Q: What is the target, and where does the antibody sit?

A: It is small ribosomal subunit protein uS15 from Mycoplasmopsis agalactiae. The modelled site is a mostly helical surface with an adjoining loop.

Q: The target sequence is: MITKEQKAQIVAKYGANKKDTGNIFVQIAILTAEIEDLKPHFLANPKDNHSRRGFIAKITKRRILLQHLKKENFELYNKVLAELNLRK

The starting Fv is: VH: QVQLQQSGPRLVRPSQTLSLTCAISGDSISRTGVYWSWIRQSPSRGLEWLGRTFSFSSWFNDYAVSVKSRITVNPDTSRNQFTLQLNSVTPEDTALYYCARETPLGRPFRRAIDYWGQGTLVTVSS VL: QSALTQPASVSGSPGQSITISCTGTSSDSRLRNYVSWYQQHPDKAPKVLLYEASKRPSGVSSRFSGSKSGNTASLTISGLQAEDQADYHCSSSTSFVPYVFGGGTKLTVL

Co-folded model of the target and the binder:
Amino acid sequence: MITKEQKAQIVAKYGANKKDTGNIFVQIAILTAEIEDLKPHFLANPKDNHSRRGFIAKITKRRILLQHLKKENFELYNKVLAELNLRK
Amino acid sequence: QVQLQQSGPRLVRPSQTLSLTCAISGDSISRTGVYWSWIRQSPSRGLEWLGRTFSFSSWFNDYAVSVKSRITVNPDTSRNQFTLQLNSVTPEDTALYYCARETPLGRPFRRAIDYWGQGTLVTVSS
Amino acid sequence: QSALTQPASVSGSPGQSITISCTGTSSDSRLRNYVSWYQQHPDKAPKVLLYEASKRPSGVSSRFSGSKSGNTASLTISGLQAEDQADYHCSSSTSFVPYVFGGGTKLTVL
């Protein structure tokens, strides 16, 4: 998983301030970092189904947050896709 | 197609400010997801990343700790260019200076420098 | 000075394989340091050879390969050619951490 320091860096970069941990973009960025940290494991170990549920849950949660952001703030939604290099 | 064209003085006296400009063609300085950086190279230190500017909700900067107290990187959106200002230079700031584009390659958060300016050798000497 | 350590020089004969190492001080190898390799010929700007430790951009020869284990990344050049004589730089960066470059490695083709 990503470290506390890495999460703090994400909050500092994308939040309104260093304490803006509840920001939807901050949450999406943290999930994206966690997903990217886990991907090499599942590419190298495709049969580890035990840990795969948590990985899929993170992807699903990110999708839900992105759909919520798309409805609430379409401009920010597009900036998030561009900044994180995500596809829809 | 993307080109980074550098300009600026090649000789700077000690204690003065080093100023360089990087003009961008084939891309927009304001494009979200792309970062605009300055890097220098000297025989004694090799390649040294100095700092960057980028646009997201506003303009942001990140600077290397070694120069953070002396550096400013400014965008100029009307001219599609960005500048380096390095204050209080010494002969140790003599180096070949490059501007560069940091772009996502592959998956999220992964970046590499895909375009470099032509380089400007700046000599700091009295 | 540099947080990434490279040998100052390596050499090889045409047709041989050589490997250049890049060792970091990162405490967590699971973070997958985002390692890139750059080739720089004399009087030219560097160009990217590899990103994500082992991936080649379009136009880069398959003779260049890379790997990473723990805090060490390796660039391997197989079938060494005269035009491979250049400086090679590793770097590590993320969107959240400034770029850090290794000290560079001068490759001499004998």

How should I read the comparisons?

A: Structures and binding changes alike are computed predictions, not measurements. Each variant is compared with the parent sequence, the best design so far. Numbering is sequential along each chain; binder residues carry VH or VL, and all others belong to the target.

Q: Do VH G33H and VL F96M damage the interface?

A: Yes, binding likely suffers greatly. In the parent, VH G33 grazes A82 and E83, while VL F96 lies against I10, K13 and Y14. The variant cannot be placed reliably. Crowding at the glycine site or loss of the ring could be responsible.

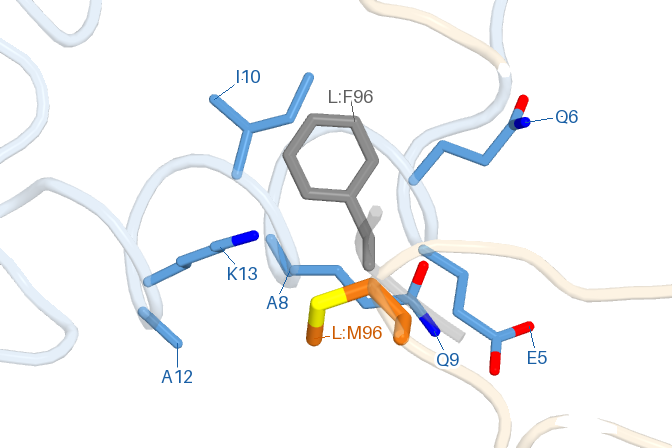
VL F96M near Q6, I10 and K13, with the old side chain gray, the new one orange and target residues blue. These views use one predicted model apiece and draw its polar contacts as dashes; the discussion ignores those that don't recur across predictions.

Q: Is VL R30H a favourable change?

A: It is predicted to be neutral. This CDR-L1 arginine only brushes D37, and histidine makes no lasting contact, so little seems at stake. The parent sequence stays.

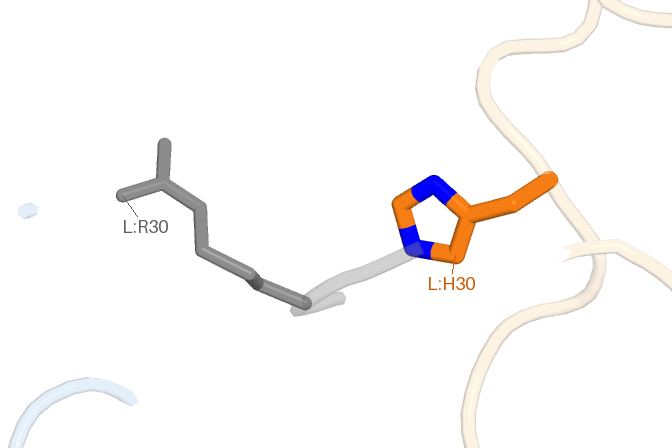
VL R30H, with no target residue close enough to draw.

Q: Does VH R107Y give better affinity than the parent sequence?

A: No, predicted affinity is poorer. The CDR-H3 arginine forms a salt bridge with E36, though it also lies near positively charged K39. With tyrosine the binding orientation is uncertain; a bulky ring may fit badly here.

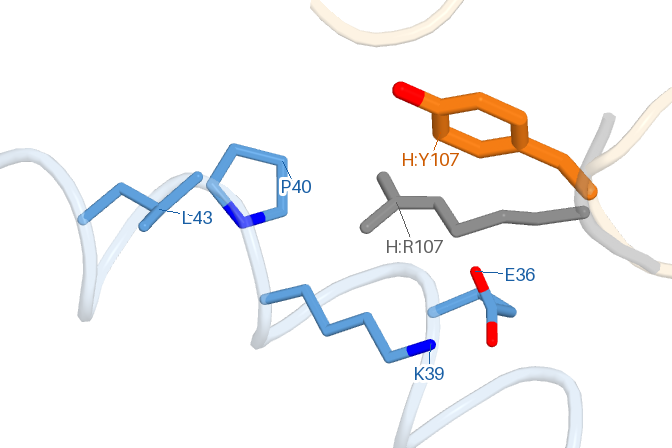
VH R107Y near E36, K39 and P40.

Q: Do VH F56I and VL F96W harm the interface?

A: No, they likely benefit binding, and both carry forward. In CDR-H2, VH I56 keeps the packing against Y14, F25 and E83 and makes a backbone hydrogen bond to K79. VL W96 retains only I10, but VH F109 now reaches A29 and VH R111 forms a salt bridge with E83. The loops may settle better, though neither edit can be credited alone.

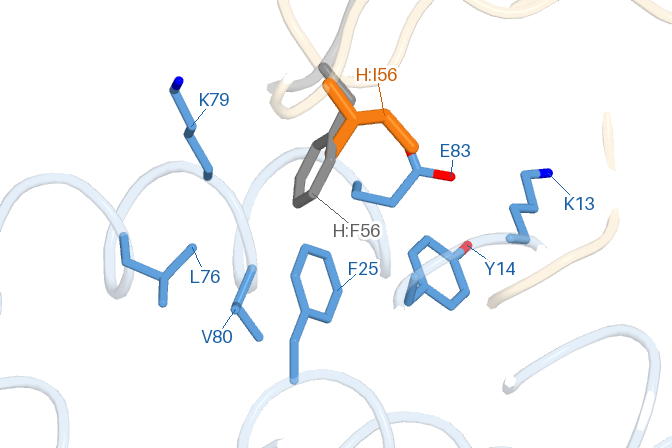
VH F56I near Y14, F25, K79 and E83.

Q: Is VL S95R favourable for binding?

A: No, it is predicted to be strongly unfavourable. This CDR-L3 serine has no persistent contact in the parent, and arginine leaves no dependable complex. Its backbone bonds to K13 in the starting design, so a positive charge nearby may be unwelcome.

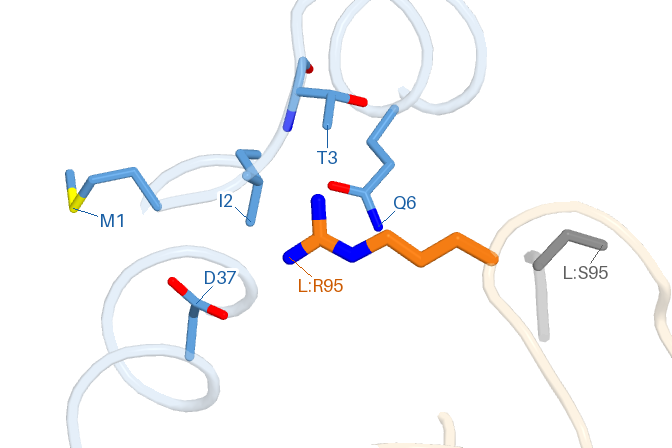
VL S95R overlaid on the parent's pose, near M1, Q6 and D37.

Q: Do VH T32Y, VH I56Q, VH F60W and VH G106T improve affinity?

A: No, expected affinity is far poorer. In the parent, VH T32 rests on K79, A82 and E83, VH I56 covers Y14 and F25, VH F60 skims K13, and the VH G106 backbone bonds to N85. The variant has no trustworthy placement. Added bulk or a polar group on the aromatic patch could each contribute.

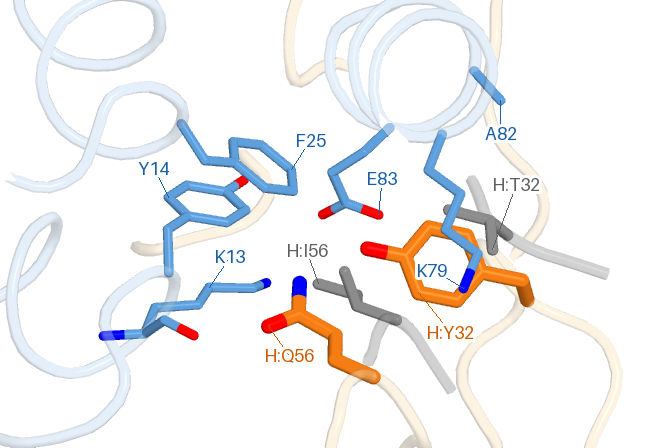
VH I56Q and VH T32Y near Y14, F25, K79 and E83.

Q: Do VH G33R, VH F109T, VH R111Y and VL W96Q damage the interface?

A: Yes, binding likely suffers badly. The edits remove the VH F109 ring from target A29, T32, A33 and L84, the VH R111 charge from E83, and the VL W96 ring from I10, while adding bulk beside A82. No reliable complex emerges, and the causes cannot be separated.

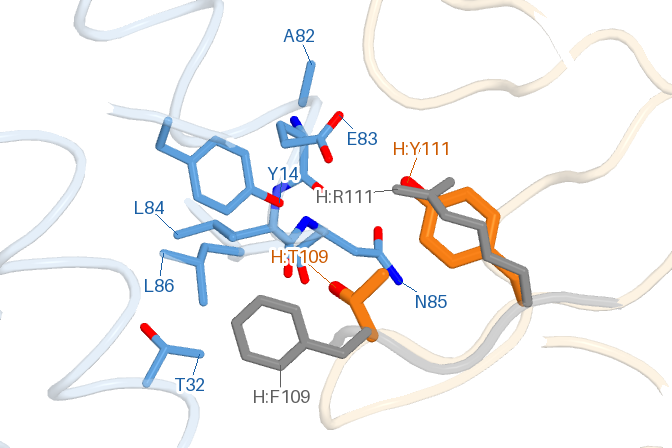
VH F109T and VH R111Y overlaid on the parent's pose, near target T32, E83 and L84.

Q: Is VH F60H a favourable edit?

A: Yes, it is predicted to be favourable, and it joins the parent sequence. Either ring only grazes K13, while VH T32 loses its packing with E83 and VH F109 with A29. The contacts do not explain the gain.

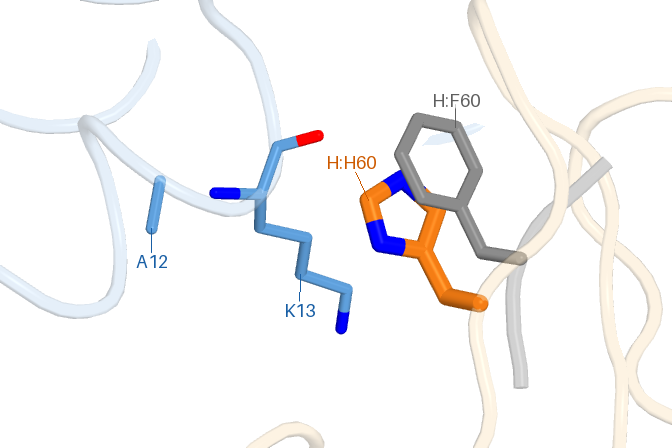
VH F60H near A12 and K13.

Q: Do VH S57D and VH G106I give better affinity?

A: No, modelled affinity is much poorer. VH D57 brushes K79, where serine has no stable contact, and VH I106 keeps the backbone bond to N85. However, VH P104 stops packing against N85 and VH R107 against E36. Glycine may allow a CDR-H3 shape that larger residues resist.

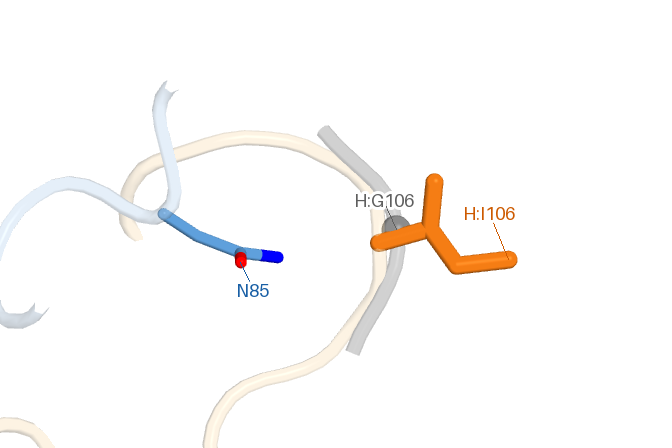
VH G106I beside N85.

Q: Do VH G33N, VH F54N, VL A53V and VL S95T hurt the interface?

A: Yes, binding likely suffers. VH N33 gains a hydrogen bond to the A82 backbone, VL T95 gains one to Y14, and VH N54 trades ring packing against K13 for another. VL position 53 stays out of contact. Meanwhile, VH P104 loses N85 and VH R111 loses its bond to the E83 backbone. The new bonds, which must compete with water, may not repay those losses.

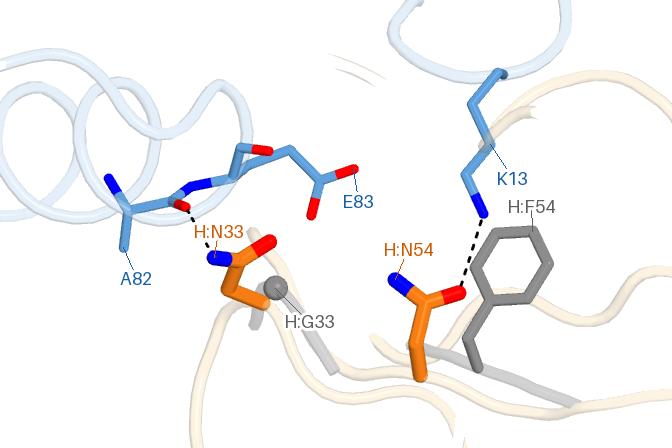
VH G33N and VH F54N near K13, A82 and E83.

Q: Are VH G33T and VH G106N favourable?

A: No, the prediction is very unfavourable. The parent's glycines sit by A82 and E83 and by N85, respectively, and replacing both leaves the docking uncertain. Every variant replacing either fares worse, suggesting a need for room or flexibility, although neither is edited alone.

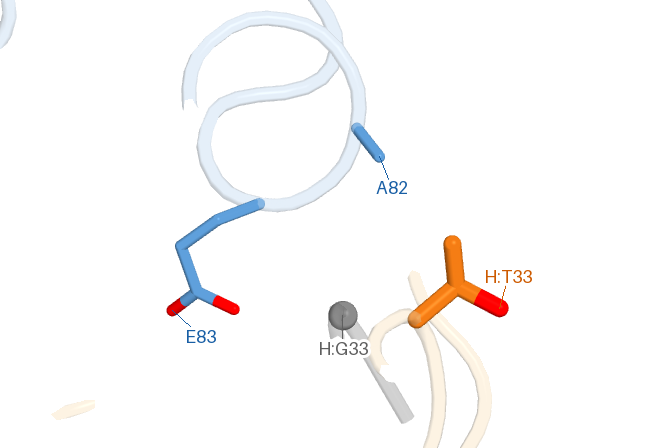
VH G33T near A82 and E83.

Q: Does VH F109L raise affinity?

A: No, predicted affinity is about equal, so phenylalanine stays. Leucine covers the same target residues, T32, A33 and L84, and adds a backbone bond with L84. Neighbouring VH P108 gains L86 but loses target T32. This patch seems to accept a sizeable hydrophobic side chain with or without a ring.

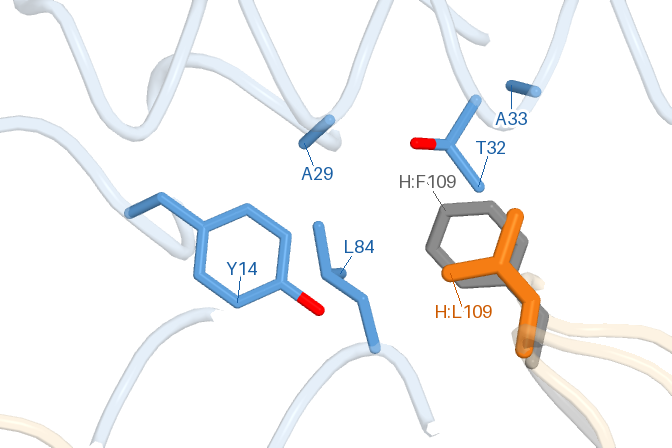
VH F109L near target A29, T32, A33 and L84.

Q: Do VH I56Y and VH W59K damage the interface?

A: Yes, binding likely suffers. Isoleucine contacts K13, Y14, F25 and E83, whereas tyrosine keeps only F25, and VH Y35 loses its hydrogen bond to K13. VH position 59 makes no steady contact either way. Tyrosine may fit too poorly for a new salt bridge between VH D62 and K13 to compensate.

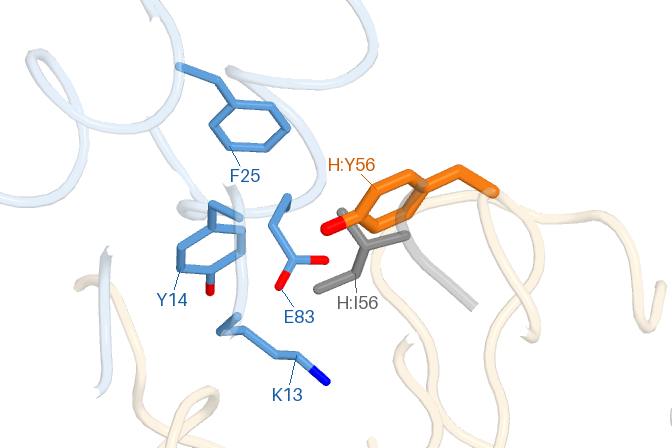
VH I56Y near K13, Y14, F25 and E83.

Q: Are VH Y35I and VH P104H favourable changes?

A: No, they are computed to be highly unfavourable. VH Y35 hydrogen bonds to both K13 and E83, and VH P104 lies against N85. The variant finds no convincing orientation, perhaps because it lacks the bridging hydroxyl, the proline's rigidity, or both.

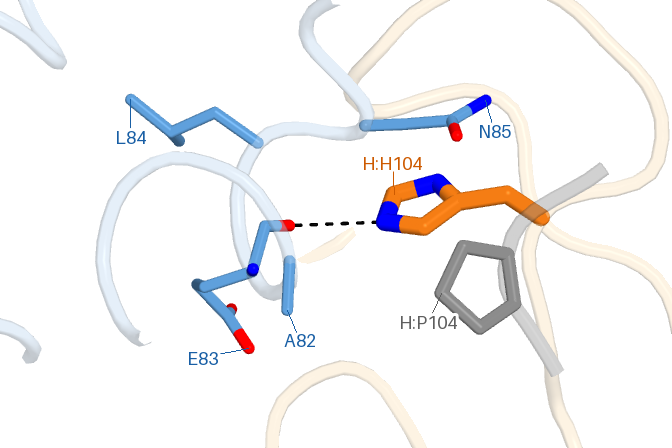
VH P104H near E83, L84 and N85.

Q: Do VH S30T, VH R107F, VL R32L and VL W96L improve affinity?

A: No, expected affinity is far poorer. VH F107 loses the salt bridge and merely skims E36 and N85. VL L96 rests on I10, replacing tryptophan's light contacts with Q6, Q9 and A33. The other two positions remain out of contact. A ring at VH position 107 is again suspect, but it is not isolated here.

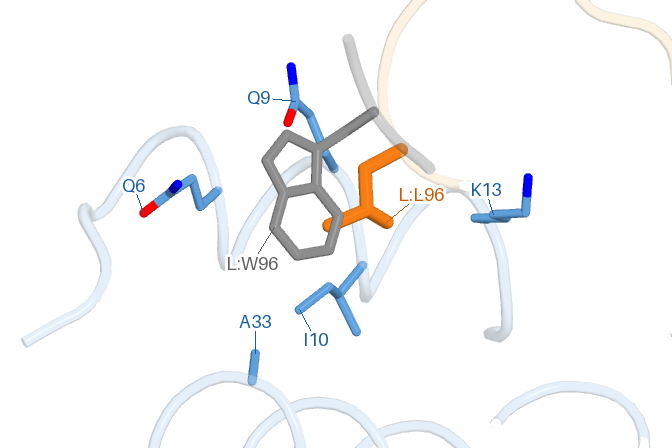
VL W96L near Q6, Q9, I10 and A33.

Q: Do VH T32V, VH H60G, VH R107G and VL S95F harm the interface?

A: No, they likely benefit binding, and all are kept. VL F95 spreads over Q9, I10, K13 and Y14, where serine has no lasting contact. VH V32 extends its position's packing from K79 to A82 and E83. VH G60 gives up a faint touch on K13, and VH G107 sheds both the E36 salt bridge and the like charge near K39. Added nonpolar packing plausibly helps, but the credit cannot be divided.

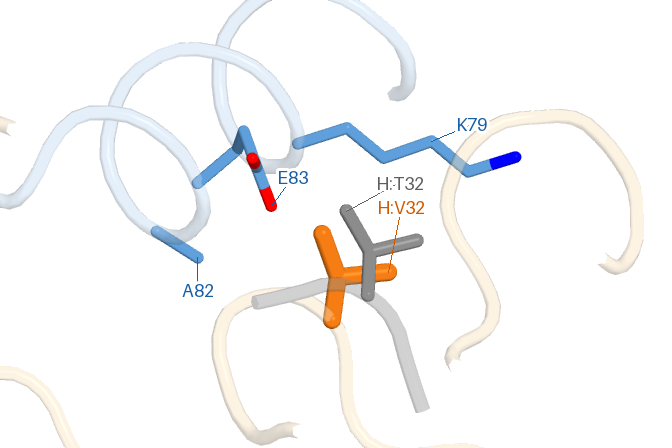
VH T32V near K79, A82 and E83.

Q: Which design ranks best overall?

A: The one carrying VH T32V, VH F56I, VH F60G, VH R107G, VL S95F and VL F96W relative to the start. Its predicted binding is far better, and its interface is confidently modelled.

Its sequence is: VH: QVQLQQSGPRLVRPSQTLSLTCAISGDSISRVGVYWSWIRQSPSRGLEWLGRTFSISSWGNDYAVSVKSRITVNPDTSRNQFTLQLNSVTPEDTALYYCARETPLGGPFRRAIDYWGQGTLVTVSS VL: QSALTQPASVSGSPGQSITISCTGTSSDSRLRNYVSWYQQHPDKAPKVLLYEASKRPSGVSSRFSGSKSGNTASLTISGLQAEDQADYHCSSSTFWVPYVFGGGTKLTVL

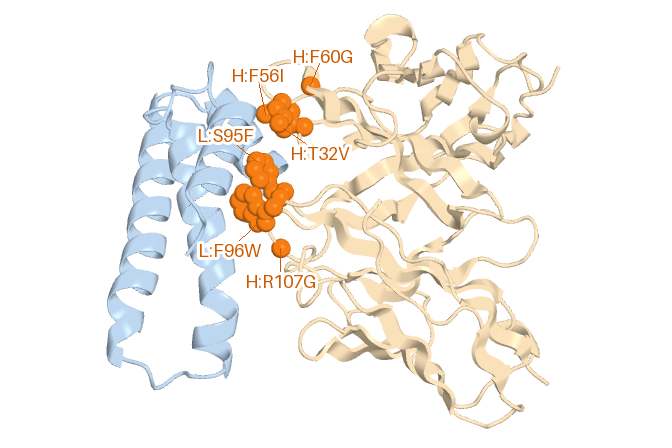
The whole final complex, with the target pale blue, the binder pale orange and side chains that differ from the start as orange spheres.

Q: What does this target want from a binder?

A: The predictions favour hydrophobic packing on its helices: VH V32 against K79 and A82, VH I56 against Y14 and F25, VH F54 against K13, phenylalanine or leucine at VH position 109 against A33 and L84, and aromatic VL F95 and VL W96 around I10. Polar anchors complete the fit. VH Y35 links K13 and E83, VH R111 pairs with E83, VH R110 takes over the pairing with E36, and the VH G106 backbone holds N85 beside VH P104.

They disfavour arginine at VL position 95 and aromatic rings at VH position 107. Judging from combined edits, they also favour keeping VH G33 and VH G106, and avoiding glutamine or tyrosine at VH position 56.